Mutating a minibinder against Flavobacterium LptC

The target is LptC, the LPS export ABC transporter periplasmic protein, from Flavobacterium.

Target sequence: MVLIAVSCQKSDTSAKAKQTQKPESEPKKELTFPFCSDNLDYSKKDKQGYFVYTDDFRKSGFGPKSAREFGSFSVGNVFVTFLEVKPIGDENTEPIAMLYTKVGGKLSDSLSIHETIDWEGNYEKRFCISKDKTIEITEASNAPDLEQIDAQGNAPVYEASAKATYRIEANGKFTKISSSGSMDDLKRVR

Starting binder sequence: MEIEEAERIVRERPEAVQSALFMKGIKYNFLLAEMKSGTKLLAQVFKDEDAERIVEFVEEEARR

Predicted complex (target, then binder):
Amino acid sequence: MVLIAVSCQKSDTSAKAKQTQKPESEPKKELTFPFCSDNLDYSKKDKQGYFVYTDDFRKSGFGPKSAREFGSFSVGNVFVTFLEVKPIGDENTEPIAMLYTKVGGKLSDSLSIHETIDWEGNYEKRFCISKDKTIEITEASNAPDLEQIDAQGNAPVYEASAKATYRIEANGKFTKISSSGSMDDLKRVR
Amino acid sequence: MEIEEAERIVRERPEAVQSALFMKGIKYNFLLAEMKSGTKLLAQVFKDEDAERIVEFVEEEARR
């Protein structure tokens, strides 16, 4: 989850950090709210929902070379950035989207907002960010349990779904303000 | 070395890393850091084997 990033010891000398935080050379996308999963610039998706990468400009010392920041907005003093990442080492993995926040130039929190996994079943996470900048996340899964294949070759199928709404707090944290369902509550459907 | 240990070591380098964030995805986890050279995505972790390279990268940044 998100709390690992609680590093309060780094926030008191952020003057130089602010000067070094200028965005990379990526063009900033002007966002219209509500901004949702369907508005992501993955216009080159194939029919099965796999994204065709268009660009990857994010440098790192190692790890994914397929990351970019493609949009941002503010909520009060909280600066929020969209980060798109294509995971390395998974041939069928589509780009995922995350938000991360800064307050006073210091990283505060993140929220995974868009992800599709379809290798051993289906998982889908989708988002909508409203004009007031509340964030709705929906999740759903449908997958066979291949470890429970019976003598006839049939495997049970389980589903789960969840919805949650998040608010961005003044300290940069994402707080869940409502929810329904649970991804841990697997229901056998076959 | 586990990624959580790498994150702790990274946070102990304030001259290079002003803040860090362990970002959890569904299948993969990521380590984001605010460094002198800007905000960097340091790692994607399905396994802990990248942790040593992350530490080496941060130490190199600290020497700049």

All structures and outcomes here are predicted by a model, and none has been measured.

The first design mutates the binder's serine 19 to valine and lysine 27 to arginine, and predicted affinity falls sharply. In the parent sequence, Ser19 on the first strand rests against target Lys106 and hydrogen bonds to the backbone of Leu107, while Lys27, in a loop, forms a salt bridge with target Asp90. The mutant cannot be placed reliably. Arginine keeps the charge, so valine's lack of a hydroxyl is the more natural suspect, though the two are not separated.

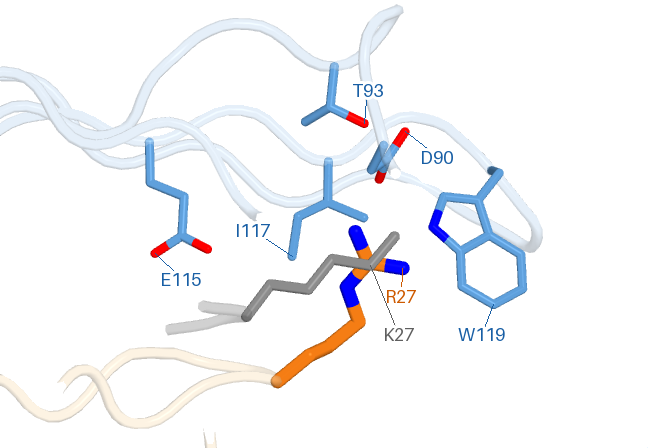
Lysine 27 to arginine near target Asp90 and Glu115, with the old side chain gray, the new one orange and target residues blue. Each close-up shows one of several predicted models, with close polar atoms joined by dashes; the text follows the consensus of the predictions, so the two can differ.

Changing methionine 35 to alanine and leucine 41 to isoleucine makes the binder much less likely to bind, by the model, and leaves its position uncertain. Met35 has no lasting contact with the target, but Leu41, on the third strand, sits against target Val85. Isoleucine is similarly hydrophobic yet branches closer to the backbone, so shape may matter here.

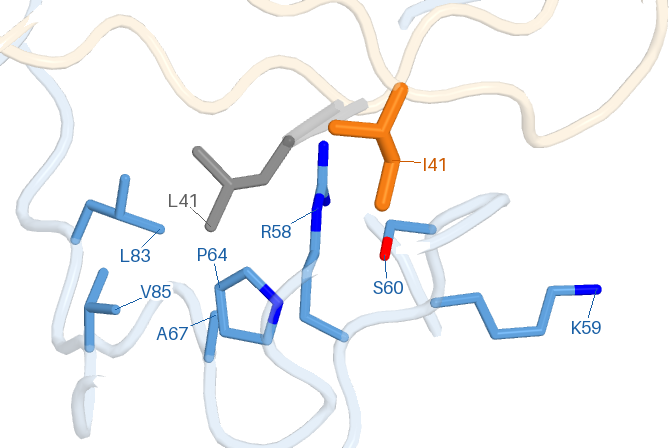
Leucine 41 to isoleucine, overlaid on the parent pose, with target Ala67, Leu83 and Val85.

With threonine 39 to isoleucine and phenylalanine 57 to leucine, the design is expected to be a far weaker binder. No dependable complex emerges. Thr39 on the third strand touches target Tyr100 and hydrogen bonds to Lys102, a bond isoleucine's side chain cannot make. Phe57, on the second helix, leans on target Phe62, so that aromatic pairing goes too.

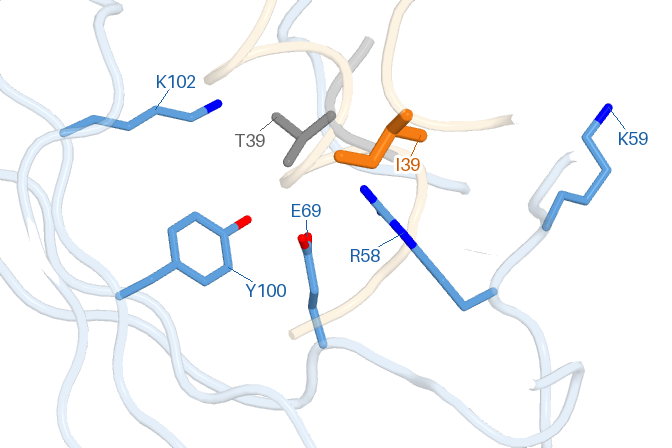
Threonine 39 to isoleucine, overlaid on the parent pose, with target Tyr100 and Lys102.

Leucine 32 to proline, paired with leucine 41 to lysine, brings a steep drop in predicted affinity and no settled binding mode. Leu32 on the second strand lies against target Tyr100 and Leu107. Proline lacks the backbone NH used in strand pairing, and lysine brings a charge to the nonpolar contact with target Val85. Either could be enough.

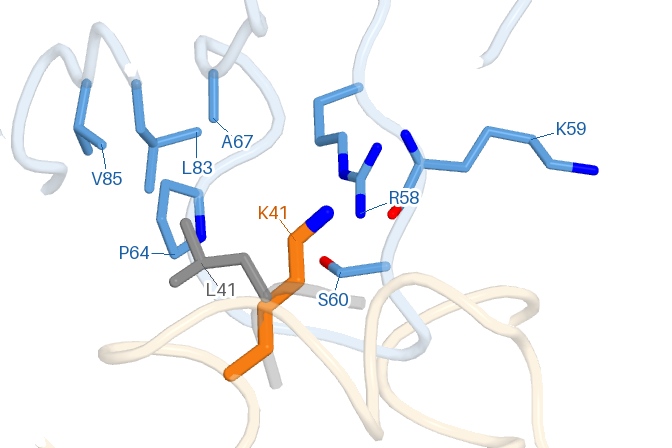
Leucine 41 to lysine, overlaid on the parent pose, with target Ala67, Leu83 and Val85.

Mutating glutamate 7 to valine and phenylalanine 57 to tyrosine leaves predicted affinity about unchanged. Position 7, on the first helix, has no consistent target contact with either side chain. The binder shifts, and Tyr57 gives up the contact with target Phe62, which suggests that this pairing is dispensable. The parent sequence stays.

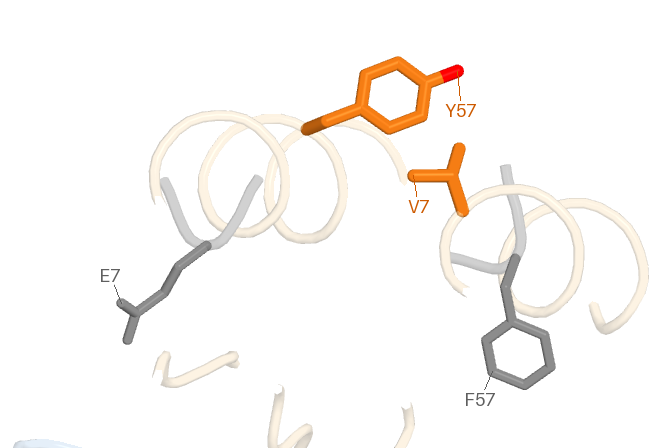
Phenylalanine 57 to tyrosine and glutamate 7 to valine, with the old binder overlaid on the new pose and no target residue near enough to draw.

The design with alanine 20 to methionine and glutamate 34 to serine is far less likely to bind, by the model, which finds no convincing placement. Ala20 on the first strand only grazes target Leu107. Glu34 on the second strand lies against that leucine and forms a salt bridge with target Lys102. Short, neutral serine cannot replace the bridge, although methionine's bulk may also contribute.

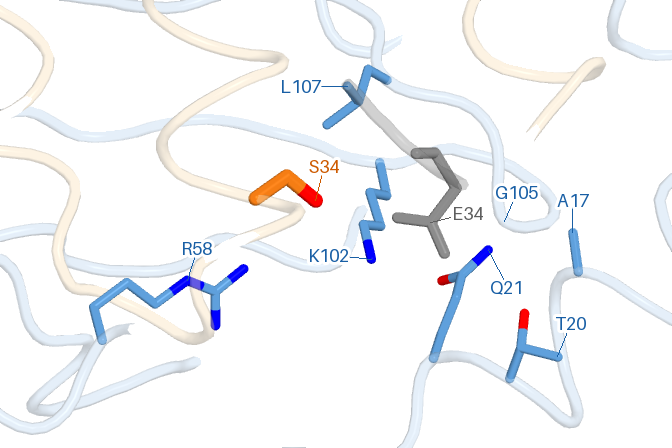
Glutamate 34 to serine, overlaid on the parent pose, with target Lys102 and Leu107.

Predicted affinity falls a long way with phenylalanine 22 to isoleucine and lysine 24 to leucine, and the complex becomes uncertain. Both first-strand residues are marginal contacts: Phe22 brushes target Ser110, and Lys24 brushes Met98 and Ser112. Such light contacts do not explain the loss.

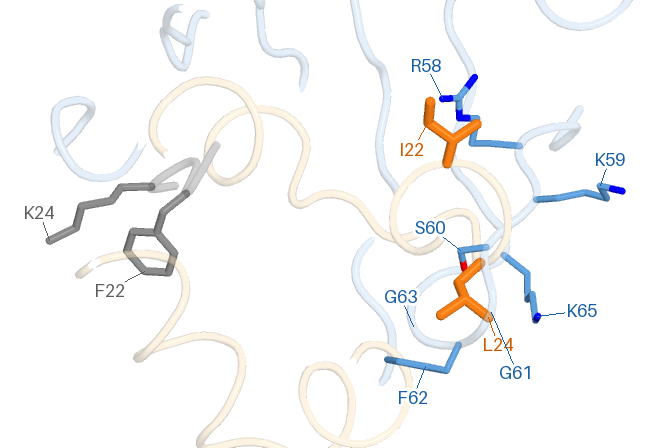
Phenylalanine 22 to isoleucine and lysine 24 to leucine, overlaid on the parent pose, with target Ser60, Phe62 and Lys65.

Glutamate 7 to phenylalanine together with leucine 21 to tyrosine gives what is expected to be a much weaker binder, without a reliable pose. Leu21, on the first strand, fits against target Leu107, Asp109 and Ser110. A long, rigid ring may not fit that space. Position 7 has already tolerated valine, so suspicion leans toward Tyr21.

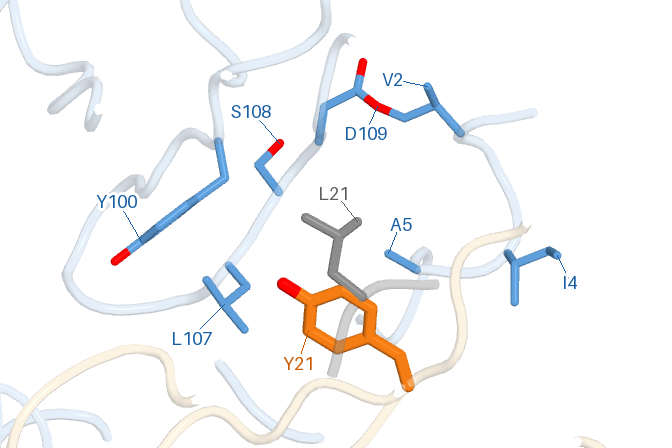
Leucine 21 to tyrosine, overlaid on the parent pose, with target Tyr100, Leu107 and Asp109.

When alanine 20 goes to lysine and leucine 41 to arginine, predicted affinity drops heavily. The model cannot settle where the binder sits. Two long, positive side chains replace nonpolar ones near target Leu107 and Val85, respectively, and keeping charges away from water in such surroundings is usually costly.

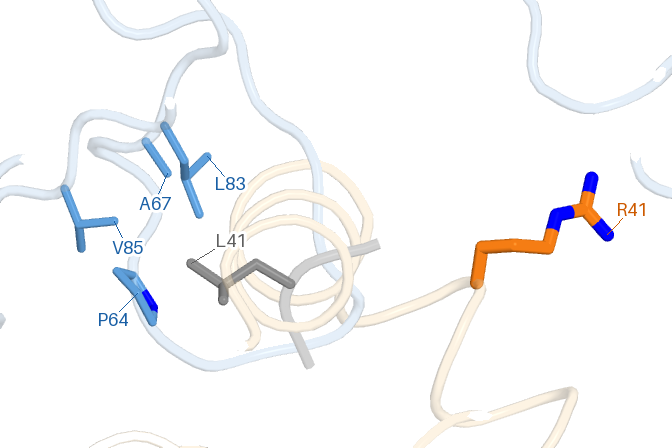
Leucine 41 to arginine, overlaid on the parent pose, with target Pro64, Ala67 and Val85.

Combining methionine 23 to lysine with leucine 41 to valine makes binding much less likely, by the model, and no clear arrangement survives. Met23 reaches from the first strand to target Leu83, Met98 and Ser110, a mostly hydrophobic spot. Lysine has similar reach but a charged tip, while valine may be too short to cover target Val85.

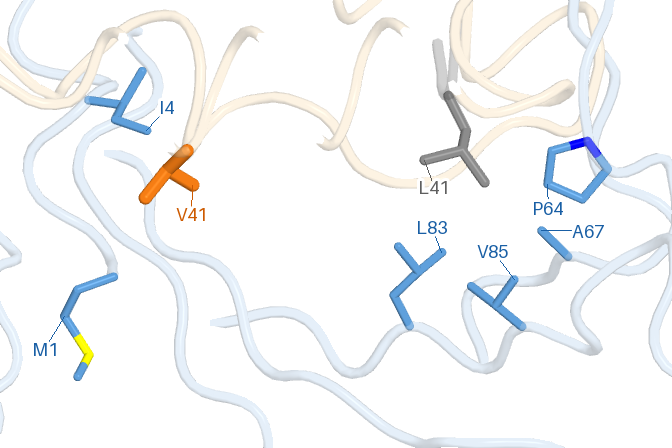
Leucine 41 to valine, overlaid on the parent pose, with target Ala67, Leu83 and Val85.

Leucine 41 to arginine with glutamine 44 to valine is expected to bind far more weakly, with no trustworthy pose. Gln44 on the third strand lies along target Pro87 and Ile88 and hydrogen bonds to the Ile88 backbone. Valine has no amide to offer, and arginine again puts a charge where leucine meets target Val85.

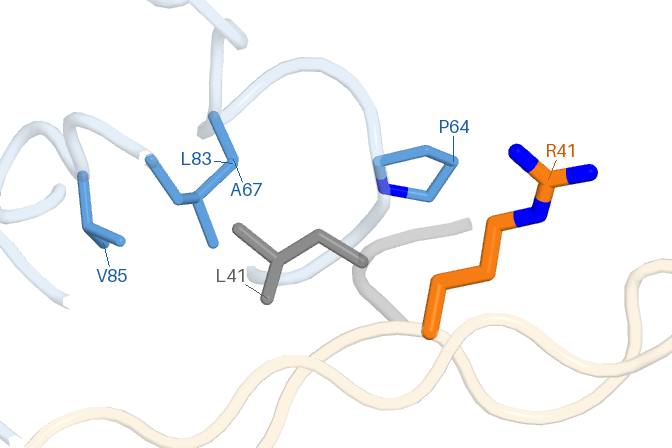
Leucine 41 to arginine, with target Pro64, Ala67, Leu83 and Val85.

For isoleucine 26 to histidine plus methionine 35 to threonine, predicted affinity holds roughly level. Ile26, in the loop after the first strand, nestles against target Glu115, Ile117, Tyr123 and Lys125, and its backbone hydrogen bonds to Glu115. Histidine keeps that bond but packs only against Tyr123. The binder moves and its Tyr28 picks up target Ile96, perhaps compensating. Thr35, like methionine, makes no regular contact. The parent sequence is kept.

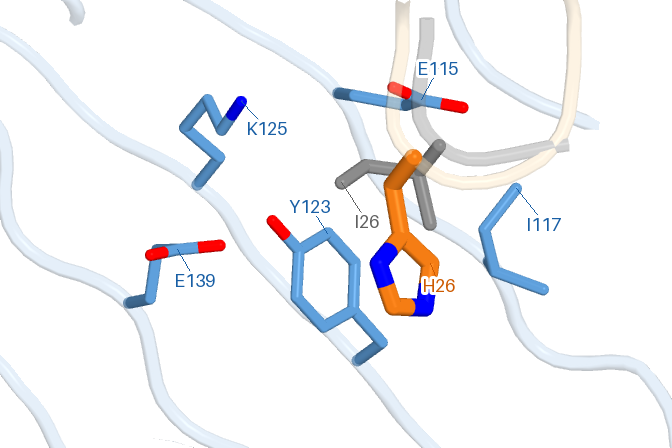
Isoleucine 26 to histidine, with target Glu115, Ile117, Tyr123 and Lys125.

Switching arginine 11 to methionine and glutamate 34 to lysine sends predicted affinity far down and leaves the complex unresolved. Arg11 on the first helix has no stable target contact. Lys34, however, reverses the charge facing target Lys102, plausibly turning a salt bridge into repulsion.

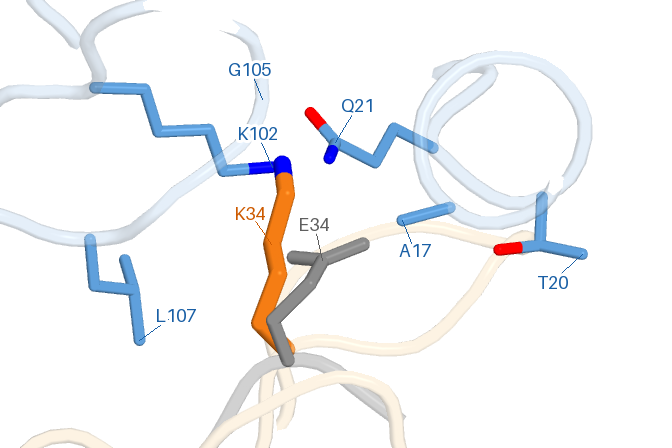
Glutamate 34 to lysine, overlaid on the parent pose, with target Lys102 and Leu107.

A design carrying lysine 27 to phenylalanine and glutamate 34 to methionine is much less likely to bind, by the model, and has no well-defined position. Neither new side chain can form the old salt bridges, to target Asp90 and Lys102 respectively. Methionine could still cover target Leu107, so the three losing substitutions at 34, although each is paired, hint that its negative charge matters.

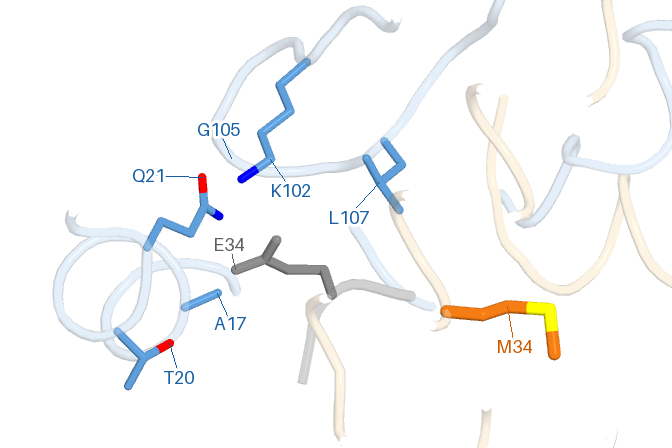
Glutamate 34 to methionine, overlaid on the parent pose, with target Lys102 and Leu107.

Isoleucine 26 to leucine with glutamate 56 to arginine raises predicted affinity greatly. Leu26 keeps the backbone hydrogen bond to target Glu115, but its packing narrows to Tyr123. As the binder shifts, its Tyr28 gains target Ile96 and its Lys27 loses the salt bridge to Asp90. Position 56, on the second helix, has no persistent target contact before or after.

These contacts do not explain the gain, since the histidine design shows similar changes at 26 and 28 without improving. Arg56 might act through overall charge or the binder's fold, but it is not tested alone. Both mutations enter the new parent sequence.

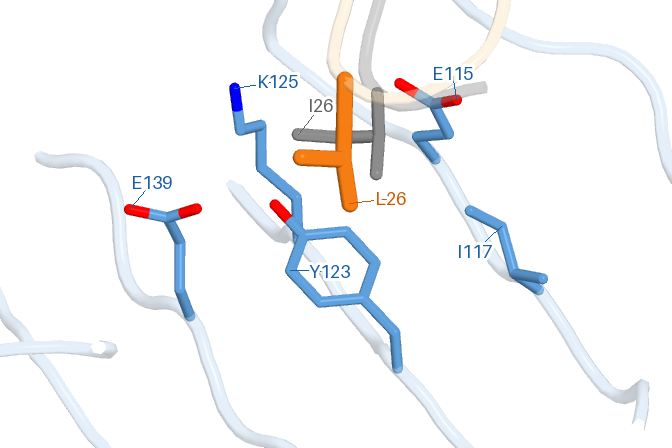
Isoleucine 26 to leucine, with target Glu115, Ile117, Tyr123 and Lys125.

On this new parent, phenylalanine 22 to leucine and alanine 43 to isoleucine produce a large fall in predicted affinity. Leu22 still just skims target Ser110. On the third strand, Ala43 lightly touches target Pro64, whereas the bulkier Ile43 presses on Phe62. The pose changes: binder Leu32 meets target Phe57, Leu41 meets target Arg58, and Lys40 forms a backbone hydrogen bond with that arginine. Meanwhile binder Lys27 loses the backbone hydrogen bond to Glu115 and the contact with Ile117 that it has in this parent. The new contacts apparently fail to make up for loosening the loop.

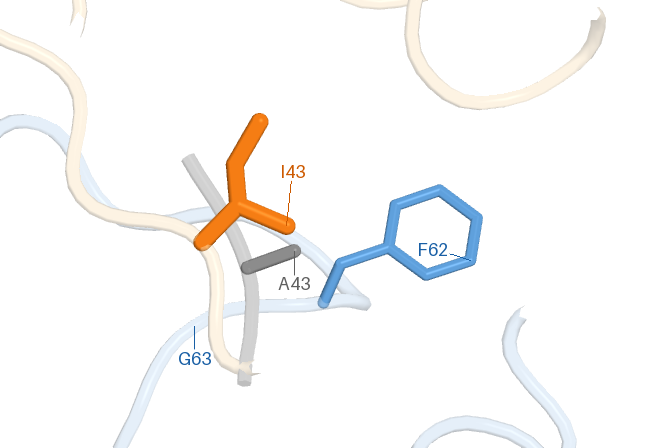
Alanine 43 to isoleucine, with target Phe62 and Gly63.

Mutating leucine 21 to phenylalanine and leucine 41 to valine is expected to give a much weaker binder. Phe21 retains target Leu107 and Asp109 but loses Ser110. Leu41 in this parent touches target Pro64 and Val85, and valine reaches only Pro64. In the shifted pose, binder Ser19 loses both Lys106 and its hydrogen bond to Leu107, and Met23 loses Leu83. A larger residue at one site and a smaller one at another seem to unseat the sheet, consistent with the earlier losses at both positions.

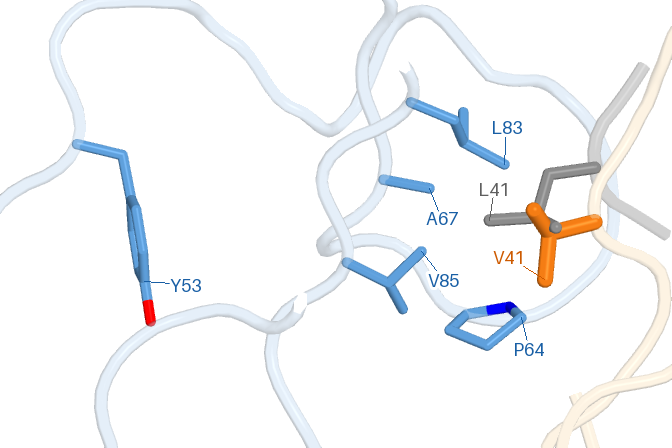
Leucine 41 to valine, with target Pro64, Ala67 and Val85.

With leucine 26 to valine and phenylalanine 46 to tyrosine, predicted affinity rises. Val26 keeps the backbone hydrogen bond and the Tyr123 contact, and restores packing against target Glu115, Ile117 and Lys125. Valine, like the original isoleucine, branches next to the backbone, which may explain their shared contacts. Tyr46, in a loop after the third strand, just reaches target Ile88, where phenylalanine has no steady partner. The binder also shifts so that its Leu41 meets target Phe62. Credit cannot be divided between the mutations, and both are kept.

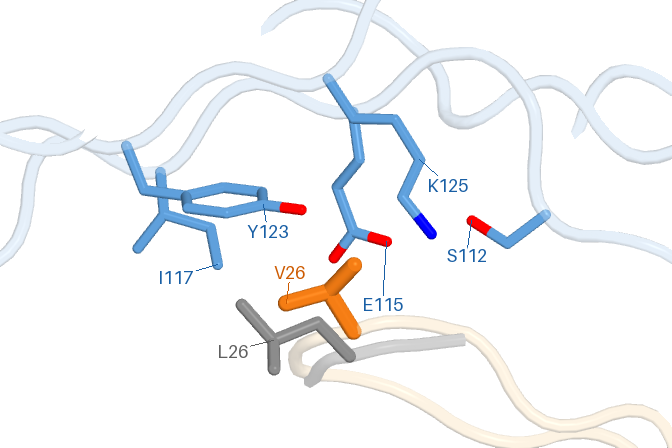
Leucine 26 to valine, with target Glu115, Ile117, Tyr123 and Lys125.

That design is the best overall, and is expected to be a far stronger binder than the start. It carries isoleucine 26 to valine, phenylalanine 46 to tyrosine and glutamate 56 to arginine, and its interface is predicted with confidence.

Final binder sequence: MEIEEAERIVRERPEAVQSALFMKGVKYNFLLAEMKSGTKLLAQVYKDEDAERIVRFVEEEARR

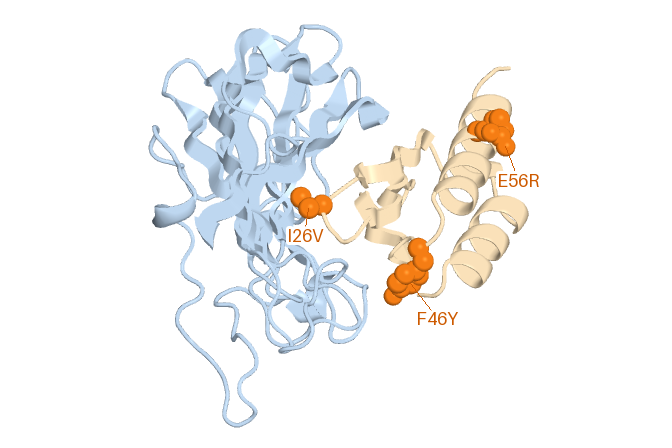
The whole final complex, with the target pale blue, the binder pale orange and the side chains that differ from the start as orange spheres.

The predictions favor a binder that lays a hydrophobic sheet face against LptC, with the caution that every mutation here comes in a pair. Binder Leu21, Met23, Phe30, Leu32 and Leu41 together cover target Leu83, Val85, Ile96, Met98, Tyr100 and Leu107, with Tyr28 adding Pro87 and Ile96. Around them, the model favors keeping a small hydroxyl at 19 for the target's Leu107 backbone, an amide at 44 for its Ile88 backbone, an acid at 34 for Lys102, and threonine at 39 against Tyr100. The loop at 26 and 27 holds target Glu115 through its backbone. Position 26 accepts several side chains, with valine and isoleucine packing most broadly. Arg56 and Tyr46 are worth retaining, though their own contributions are unknown.

The predictions argue against charges at 23 or 41, aromatic rings at 21, proline at 32, and removing the acid at 34. They also counsel care with the lightly contacting positions 20, 22 and 43, and with replacing Leu41 even by isoleucine or valine.